The starting design is an antibody Fv modelled against a DUF1652 domain-containing protein from Pseudomonas graminis, which it meets mainly through its heavy chain. Every structure and outcome here is computed, with no experiment behind it.

Target: MISTLELRHIIESSFLPQKCICTVNSVGTMTIQLMNPSTNQVDLTVPGIPISSLITMRAVADLVAQVREEHRLVLLSQRDSSSPLNSQG

Starting design: VH: EVQLVESGGGVVQPGGSLRLSCVASGFIFSAYTMNWVRQAPGKGLEWVAFVTGVENKEYYAESVRGRFTISRDDSKNTVFLQMDSLRPEDTAIYYCAKELAATRSGRSLGLLRHWGQGTLVTVSS VL: QSALTQPASVSGSPGQSITISCTGTTSDLGDGSTVSWYQQHPGKAPKAIIFDNSKRLSGISNRFSGSKFGNTASLTISGLQAEDEADYYCAALTNSKRWLFGGGTKVTVL

Here is the predicted structure of the unmutated complex.
Amino acid sequence: MISTLELRHIIESSFLPQKCICTVNSVGTMTIQLMNPSTNQVDLTVPGIPISSLITMRAVADLVAQVREEHRLVLLSQRDSSSPLNSQG
Amino acid sequence: EVQLVESGGGVVQPGGSLRLSCVASGFIFSAYTMNWVRQAPGKGLEWVAFVTGVENKEYYAESVRGRFTISRDDSKNTVFLQMDSLRPEDTAIYYCAKELAATRSGRSLGLLRHWGQGTLVTVSS
Amino acid sequence: QSALTQPASVSGSPGQSITISCTGTTSDLGDGSTVSWYQQHPGKAPKAIIFDNSKRLSGISNRFSGSKFGNTASLTISGLQAEDEADYYCAALTNSKRWLFGGGTKVTVL
Repeated sequence: MISTLELRHIIESSFLPQKCICTVNSVGTMTIQLMNPSTNQVDLTVPGIPISSLITMRAVADLVAQVREEHRLVLLSQRDSSSPLNSQG
Repeated sequence: EVQLVESGGGVVQPGGSLRLSCVASGFIFSAYTMNWVRQAPGKGLEWVAFVTGVENKEYYAESVRGRFTISRDDSKNTVFLQMDSLRPEDTAIYYCAKELAATRSGRSLGLLRHWGQGTLVTVSS
Repeated sequence: QSALTQPASVSGSPGQSITISCTGTTSDLGDGSTVSWYQQHPGKAPKAIIFDNSKRLSGISNRFSGSKFGNTASLTISGLQAEDEADYYCAALTNSKRWLFGGGTKVTVL
């Protein structure tokens, strides 16, 4: 029903203004990457998402919510430990 | 809200069999590695098995290899532990736990983020 | 049986700092491995408090800090309070796709 392109667009748009790149491989497995706009580095990667499980908008919303939580955990923890001038002491 | 509810615990004789279930909600179950971790009365945590999301690969602790089988039914958001040839030392509370899916540079972040309440298995005559 | 080694118990008075060690082999806790920490109050399920060696979960007090040096991870609780009295476990996912747990440390607040 929803095309792969539409599904990727919905997910990528859900993270704006954060840059999100969704890729789907030839066997129907999606990888989501959230990029840091300041450093051009990948903040996190969520691999191994079968698009066959993303049939409903509720499933997509659940995925987005879980990716947001895991991103928040990574960012909050990185701020505490990634301050090199202060973390050396 | 992530929820994990274990069931199927009970009392069984040595050599018997039991099947545990863990019903999950609040996340895309098929994408997540699911674990069983047990705790004998008054003892520490011991990892039992996990099954990966996408490829459904099964991994077991040496103490249970060949006797226990982990499996999943993604249509029911359920992970199972089939326990055969049970021994008194298998007596424990069995917890279901969900890993984080996210990685950094291809590495797991190494976290059992969410845990169920556990279900008690008692193996005694 | 490659369990991670923790002290069986650690005690402290309210307001003090305590440290729980977690030691493994190079293959289990060497470079590139990550350690997580779990708190368990009596009769309750374990709760994750620290992951990726030093990162606190949301809602965990900054009195809890983690570190890893060589093959030893450490959990430090500063400003010890009565509610910190619990069992604490370290864990790691090894390269051979097995979770290892420490034997657990009972923290007593005197």

Numbering runs sequentially along each chain, without an antibody numbering scheme. Heavy-chain Phe27 and Ile28, in CDR-H1, rest on the target's helical Gln66 and Leu63. Heavy-chain Tyr32 and the CDR-H3 backbone hydrogen-bond to target Glu70, heavy-chain Thr103 pairs its backbone with the target strand at Thr45, and heavy-chain Arg113 forms a salt bridge with target Glu69. Light-chain Phe51 and Lys55 lie against target Leu73 and Ser77. Each mutant is compared with the reference, the best design so far, and its replacement is kept only if it takes over that role.

## Ile28Arg in CDR-H1

Problem: Heavy-chain Ile28 packs against target Leu63. What does Ile28Arg do?

Solution: Predicted affinity falls, and the mutant has no reliable pose. A charged side chain probably suits this hydrophobic spot poorly.

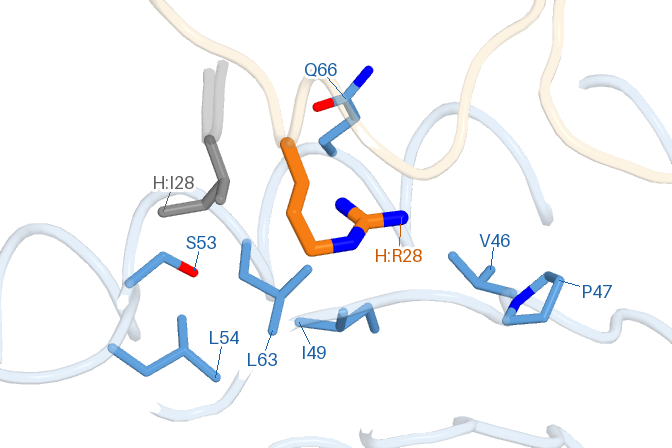
Heavy-chain Ile28Arg near target Leu54, Leu63 and Gln66, with the old side chain gray, the new one orange and target residues blue. In every panel, a dashed line is a polar contact in that particular model; the text counts only contacts that most of the models share.

## Gly26Arg in CDR-H1

Problem: Heavy-chain Gly26 only grazes target Gln66. How does Gly26Arg fare?

Solution: Predicted affinity rises, and this mutant becomes the reference. The arginine just reaches target Asp62. Opposite charges may help, although no salt bridge appears.

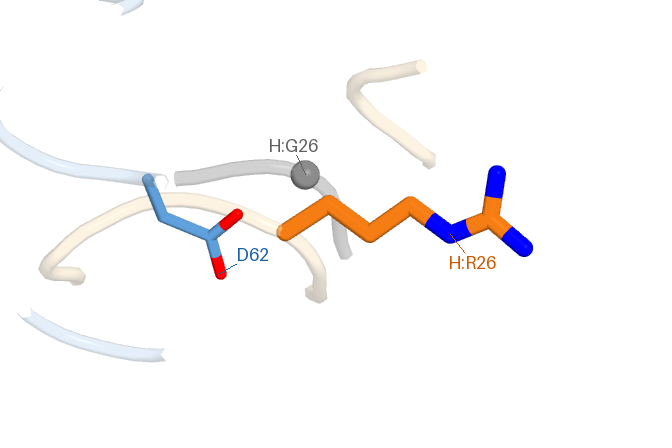
Heavy-chain Gly26Arg with target Asp62.

## Val54Asn in CDR-H2

Problem: Heavy-chain Val54 brushes Gly48 in a target loop. What follows from Val54Asn?

Solution: The mutant is a poorer predicted binder. Asparagine brushes target Pro47 instead, and heavy-chain Lys98 loses a hydrogen bond that it makes to target Gln66 in the reference. The new amide finds no partner, which may favor nonpolar valine.

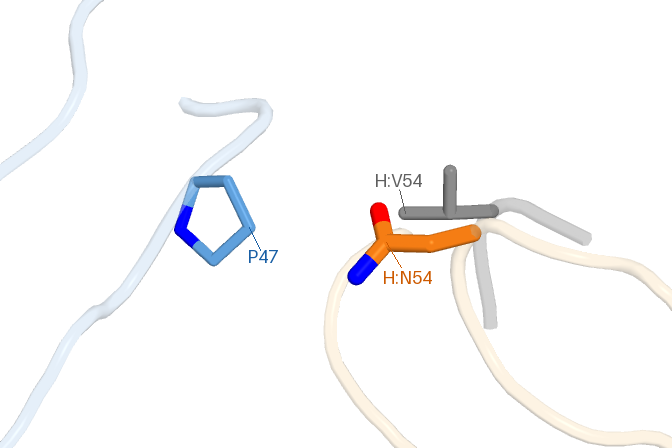
Heavy-chain Val54Asn with target Pro47, the old binder overlaid on the new pose.

## Arg26Tyr in CDR-H1

Problem: Heavy-chain Arg26 lightly touches target Asp62. What happens with the aromatic replacement Arg26Tyr?

Solution: Predicted affinity decreases. Tyrosine packs on target Gln66 and the pose shifts, adding contacts with target Val42, Val46 and Val74. However, heavy-chain Lys98 loses its bond to target Gln66, and heavy-chain Ala102 parts from target Leu44 and Glu70. The new packing apparently cannot repay these losses.

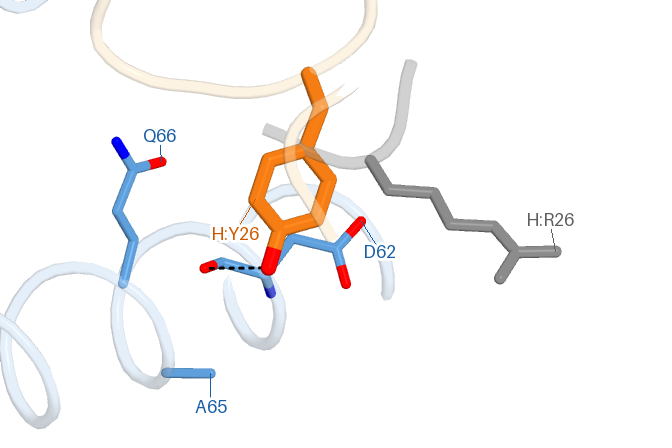
Heavy-chain Arg26Tyr with target Asp62, Ala65 and Gln66.

## Ala101Lys in CDR-H3

Problem: Heavy-chain Ala101 hydrogen-bonds to target Glu70 through its backbone. What is the effect of Ala101Lys?

Solution: The replacement is predicted to be harmful. The backbone bond survives, but no salt bridge forms. Heavy-chain Leu109 leaves target Val74, and light-chain Lys55 leaves target Leu76 and Asp80, suggesting that the long side chain disturbs the fit along the helix.

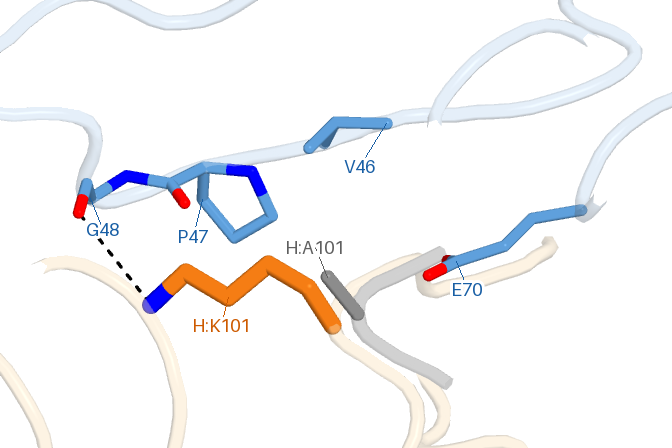
Heavy-chain Ala101Lys with target Val46, Pro47, Gly48 and Glu70.

## Ser105Gly in CDR-H3

Problem: Heavy-chain Ser105 has no consistent contact with the target. Does Ser105Gly matter?

Solution: The mutant is expected to be a weaker binder. Glycine makes no lasting contact either, while heavy-chain Lys98, Ala102 and Arg104 lose contacts with target Gln66, Leu44 and Gln78, respectively. Serine may help set the loop's shape.

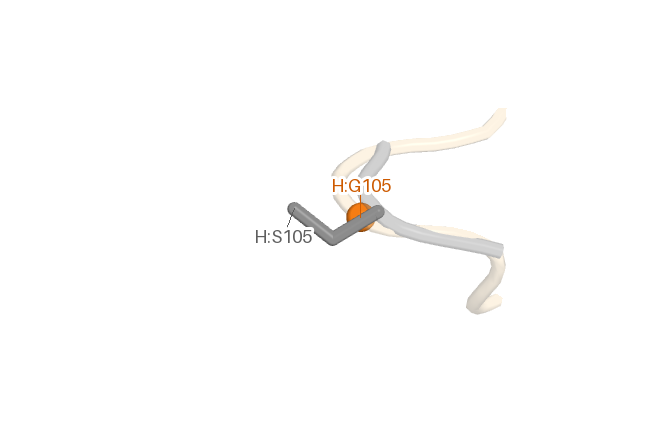
Heavy-chain Ser105Gly, the old binder overlaid on the new pose, with no target residue near enough to draw.

## Arg104Ser in CDR-H3

Problem: Heavy-chain Arg104 lies against target Gln78. How does the shorter side chain of Arg104Ser do?

Solution: Predicted affinity falls. Serine packs on target Val42 and hydrogen-bonds to its backbone, but heavy-chain Ala102 loses target Leu44 and Glu70, and the Lys98 bond to target Gln66 disappears. Arginine's reach to the helix probably helps seat the loop.

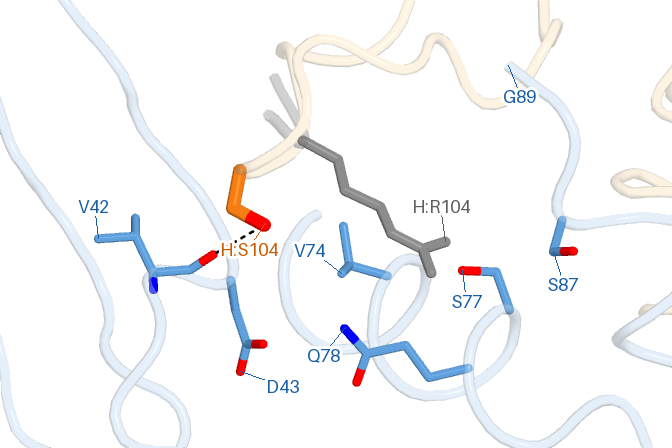
Heavy-chain Arg104Ser with target Val42, Asp43, Val74 and Gln78.

## Ser105Tyr in CDR-H3

Problem: Heavy-chain Ser105 still holds no steady target contact. What about a large ring, Ser105Tyr?

Solution: This mutant is a poorer predicted binder. Tyrosine also stays free of lasting contact, so the interface offers no explanation. With both smaller and larger residues behind serine, a preference within the loop seems plausible.

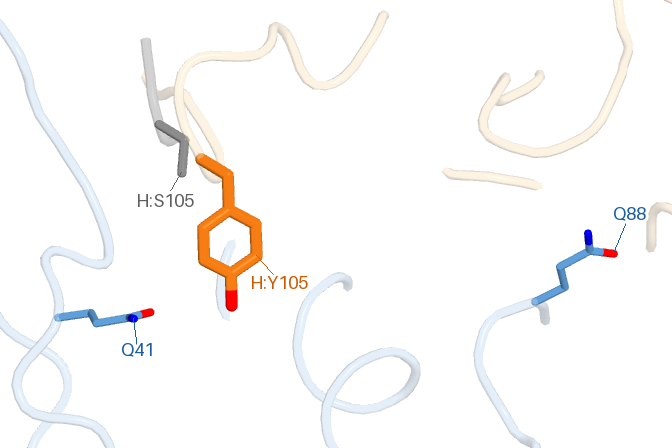
Heavy-chain Ser105Tyr with target Gln41 and Gln88.

## Leu100Trp in CDR-H3

Problem: Heavy-chain Leu100 packs against target Glu70 and Leu73. What comes of enlarging it with Leu100Trp?

Solution: Predicted affinity falls sharply, and no trustworthy pose emerges. Tryptophan is probably too bulky for the space that leucine fills against the helix.

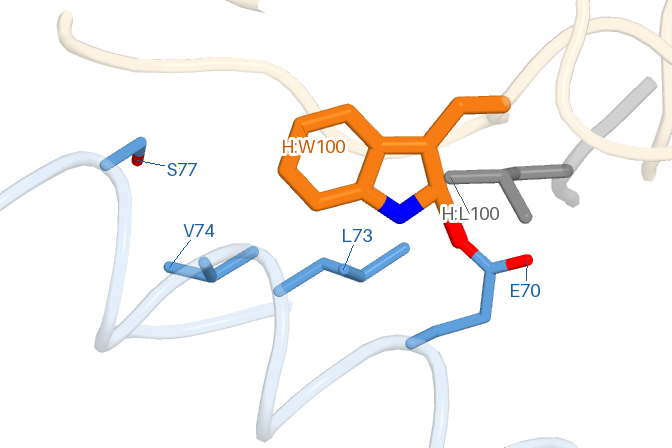
Heavy-chain Leu100Trp with target Glu70, Leu73, Val74 and Ser77.

## Arg113His in CDR-H3

Problem: Heavy-chain Arg113 forms a salt bridge with target Glu69. How does Arg113His compare?

Solution: Predicted affinity decreases. Histidine only skims target Glu69 and Leu73, and heavy-chain Tyr32 replaces Lys98 in bonding to target Gln66. Shorter and mostly neutral, histidine likely cannot supply the charge pairing.

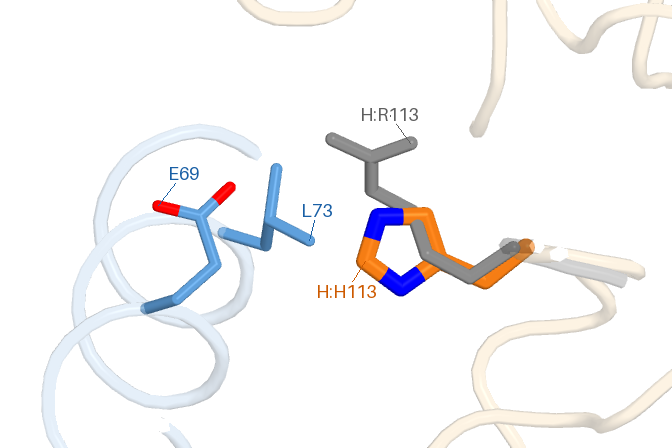
Heavy-chain Arg113His with target Glu69 and Leu73.

## Ser30Leu in CDR-H1

Problem: Heavy-chain Ser30 rests on Pro50 in the target loop. What does the hydrophobic replacement Ser30Leu bring?

Solution: A weaker binder is expected. Leucine packs on target Gly48, and their backbones hydrogen-bond. Heavy-chain Phe27 displaces Ile28 from target Leu63, and the Lys98 bond to target Gln66 goes. The larger residue seems to fit this edge less well.

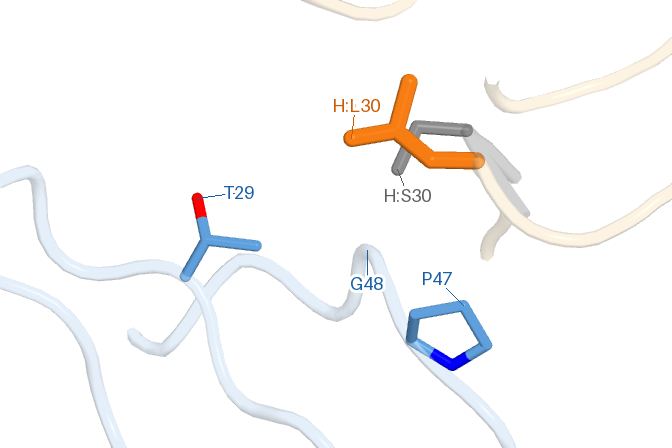
Heavy-chain Ser30Leu with target Thr29, Pro47 and Gly48, the old binder overlaid on the new pose.

## Arg26Pro in CDR-H1

Problem: Heavy-chain Arg26 sits at the fringe of target Asp62. What results from Arg26Pro?

Solution: The replacement is predicted to be harmful. Proline grazes target Gln66, and the pose moves, bringing heavy-chain Phe27 onto target Ser53, Leu54 and Ala59. Heavy-chain Lys98 and Ala102 lose the same contacts as with tyrosine. Both replacements remove the positive charge, which may help position this loop.

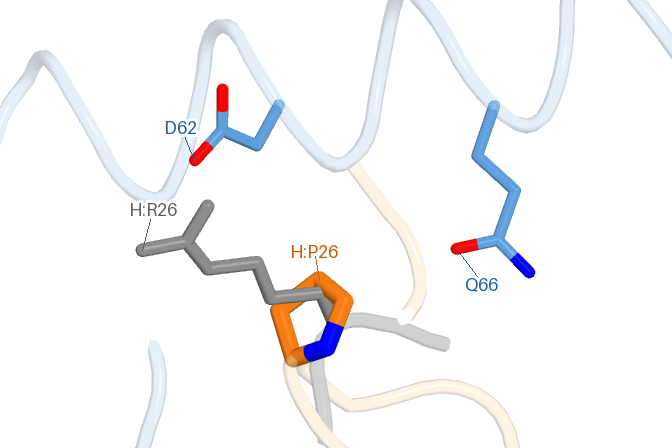
Heavy-chain Arg26Pro with target Asp62 and Gln66, the old binder overlaid on the new pose.

## Ser30Ile in CDR-H1

Problem: Heavy-chain Ser30 packs on target Pro50. How does the branched replacement Ser30Ile fare?

Solution: Predicted affinity falls. Isoleucine keeps the contact with target Pro50, so the contacts leave the result unexplained. Together with leucine, it suggests that a small polar residue suits this position better.

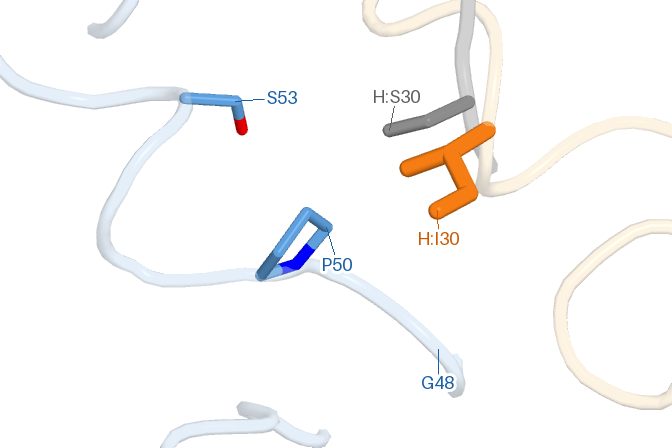
Heavy-chain Ser30Ile with target Gly48, Pro50 and Ser53.

## Gly110Pro in CDR-H3

Problem: Heavy-chain Gly110 makes no lasting target contact. Does Gly110Pro change anything?

Solution: Predicted affinity increases, making this mutant the reference. Proline has no steady contact either. Its ring restricts the backbone and may hold CDR-H3 in a suitable shape, though the contacts cannot confirm this.

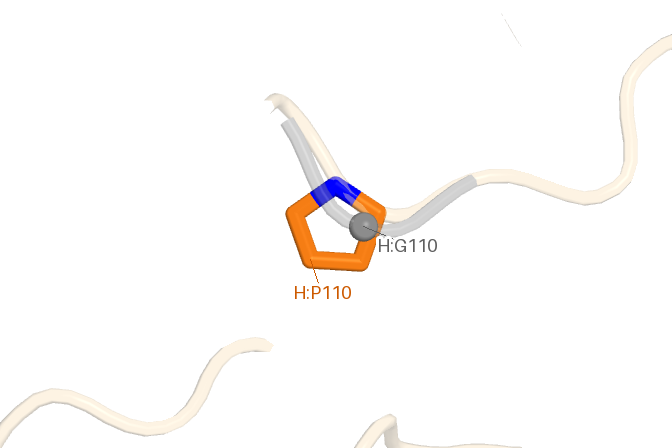
Heavy-chain Gly110Pro, with no target residue near enough to draw.

## Arg113Gln in CDR-H3

Problem: Heavy-chain Arg113 pairs with the charge of target Glu69. What happens with the neutral, polar Arg113Gln?

Solution: The mutant is a far poorer predicted binder, without a dependable pose. As with histidine, losing the salt bridge is the likely cause.

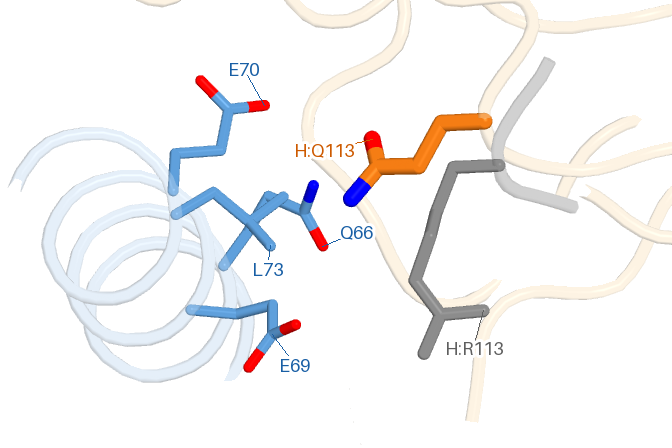
Heavy-chain Arg113Gln with target Gln66, Glu69, Glu70 and Leu73.

## Ala31Ser in CDR-H1

Problem: Heavy-chain Ala31 lightly touches target Pro47, Gly48 and Ile49. What does adding a hydroxyl with Ala31Ser do?

Solution: Predicted affinity decreases steeply. Serine hydrogen-bonds to the backbone of target Pro47 and Gly48, and heavy-chain Tyr32 gains packing on target Gln66 and Glu70, while Lys98 loses its bond to target Gln66. These changes hardly explain so large a drop, though burying a hydroxyl may be costly.

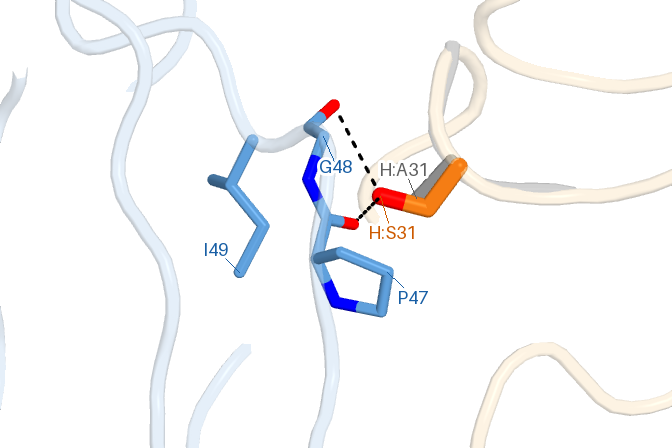
Heavy-chain Ala31Ser with target Pro47, Gly48 and Ile49.

## Ala102Gly in CDR-H3

Problem: Heavy-chain Ala102 packs on target Leu44 and Glu70, and its backbone bonds to Glu70. What follows from removing its methyl group with Ala102Gly?

Solution: The replacement is predicted to be helpful and joins the reference. Glycine gives up the packing but keeps the backbone bond, and heavy-chain Leu109 gains contact with target Ser77. The loop may settle more comfortably between strand and helix.

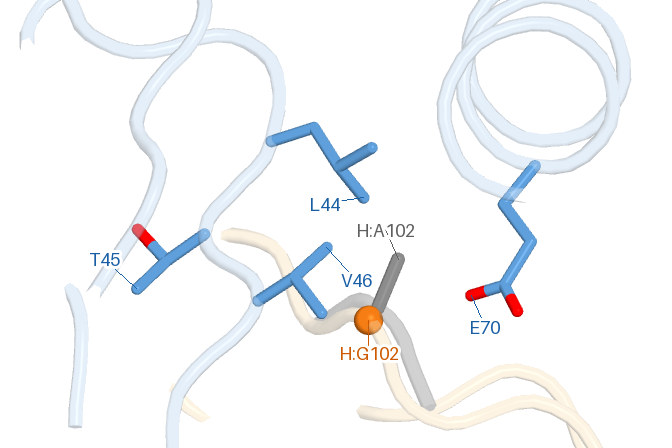
Heavy-chain Ala102Gly with target Leu44, Thr45, Val46 and Glu70.

## Ser33Val in CDR-L1

Problem: Light-chain Ser33 has no stable contact with the target. How does Ser33Val turn out?

Solution: The mutant is expected to bind more weakly. Valine makes no steady contact, and light-chain Lys55 gains packing on target Asp80. Neither observation accounts for the result.

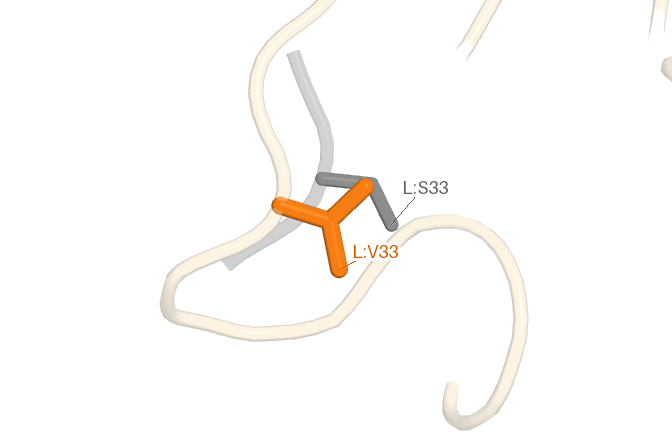
Light-chain Ser33Val, with no target residue near enough to draw.

## The final design and its target

The best design carries heavy-chain Gly26Arg/Ala102Gly/Gly110Pro. It is a far better predicted binder than the start, with a confidently modelled interface.

Final design: VH: EVQLVESGGGVVQPGGSLRLSCVASRFIFSAYTMNWVRQAPGKGLEWVAFVTGVENKEYYAESVRGRFTISRDDSKNTVFLQMDSLRPEDTAIYYCAKELAGTRSGRSLPLLRHWGQGTLVTVSS VL: QSALTQPASVSGSPGQSITISCTGTTSDLGDGSTVSWYQQHPGKAPKAIIFDNSKRLSGISNRFSGSKFGNTASLTISGLQAEDEADYYCAALTNSKRWLFGGGTKVTVL

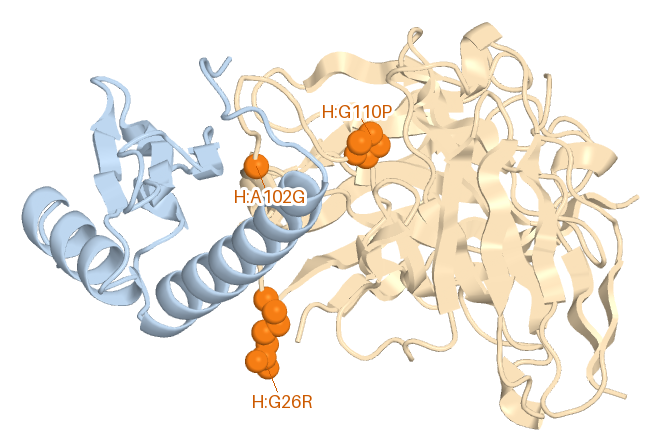
The whole final complex, with the target pale blue, the binder pale orange and side chains that differ from the start as orange spheres.

The predictions favor a binder that matches the target's helical face in both charge and size. Target Glu69 wants an arginine at heavy-chain 113. Target Glu70 takes hydrogen bonds from heavy-chain Tyr32 and the backbone at 101 and 102, where alanine and glycine are favored, respectively. Target Gln66 bonds to heavy-chain Lys98, a contact missing from many weaker predicted binders. Hydrophobic side chains cover the rest: heavy-chain Ile28 on target Leu54, Ala59 and Leu63, and heavy-chain Leu100 and Leu109 with light-chain Phe51 and Leu57 around target Leu73.

At the target strand, heavy-chain Thr103 pairs with the Thr45 backbone, while Arg104 spans from a salt bridge with target Asp43 to a hydrogen bond with Gln78. Beside the target's Pro47 to Pro50 loop, the predictions prefer heavy-chain Ser30, Ala31 and Val54. They also favor heavy-chain Arg26 by target Asp62, despite the nearby like charge of target Arg58, and heavy-chain Ser105 and Pro110, perhaps for loop shape.

The predictions argue against charge at heavy-chain 28, extra bulk at 30, 100 or 101, new polar groups at 31 or 54, and giving up the arginines at 26, 104 or 113. Here, a new contact alone is a poor guide to predicted affinity.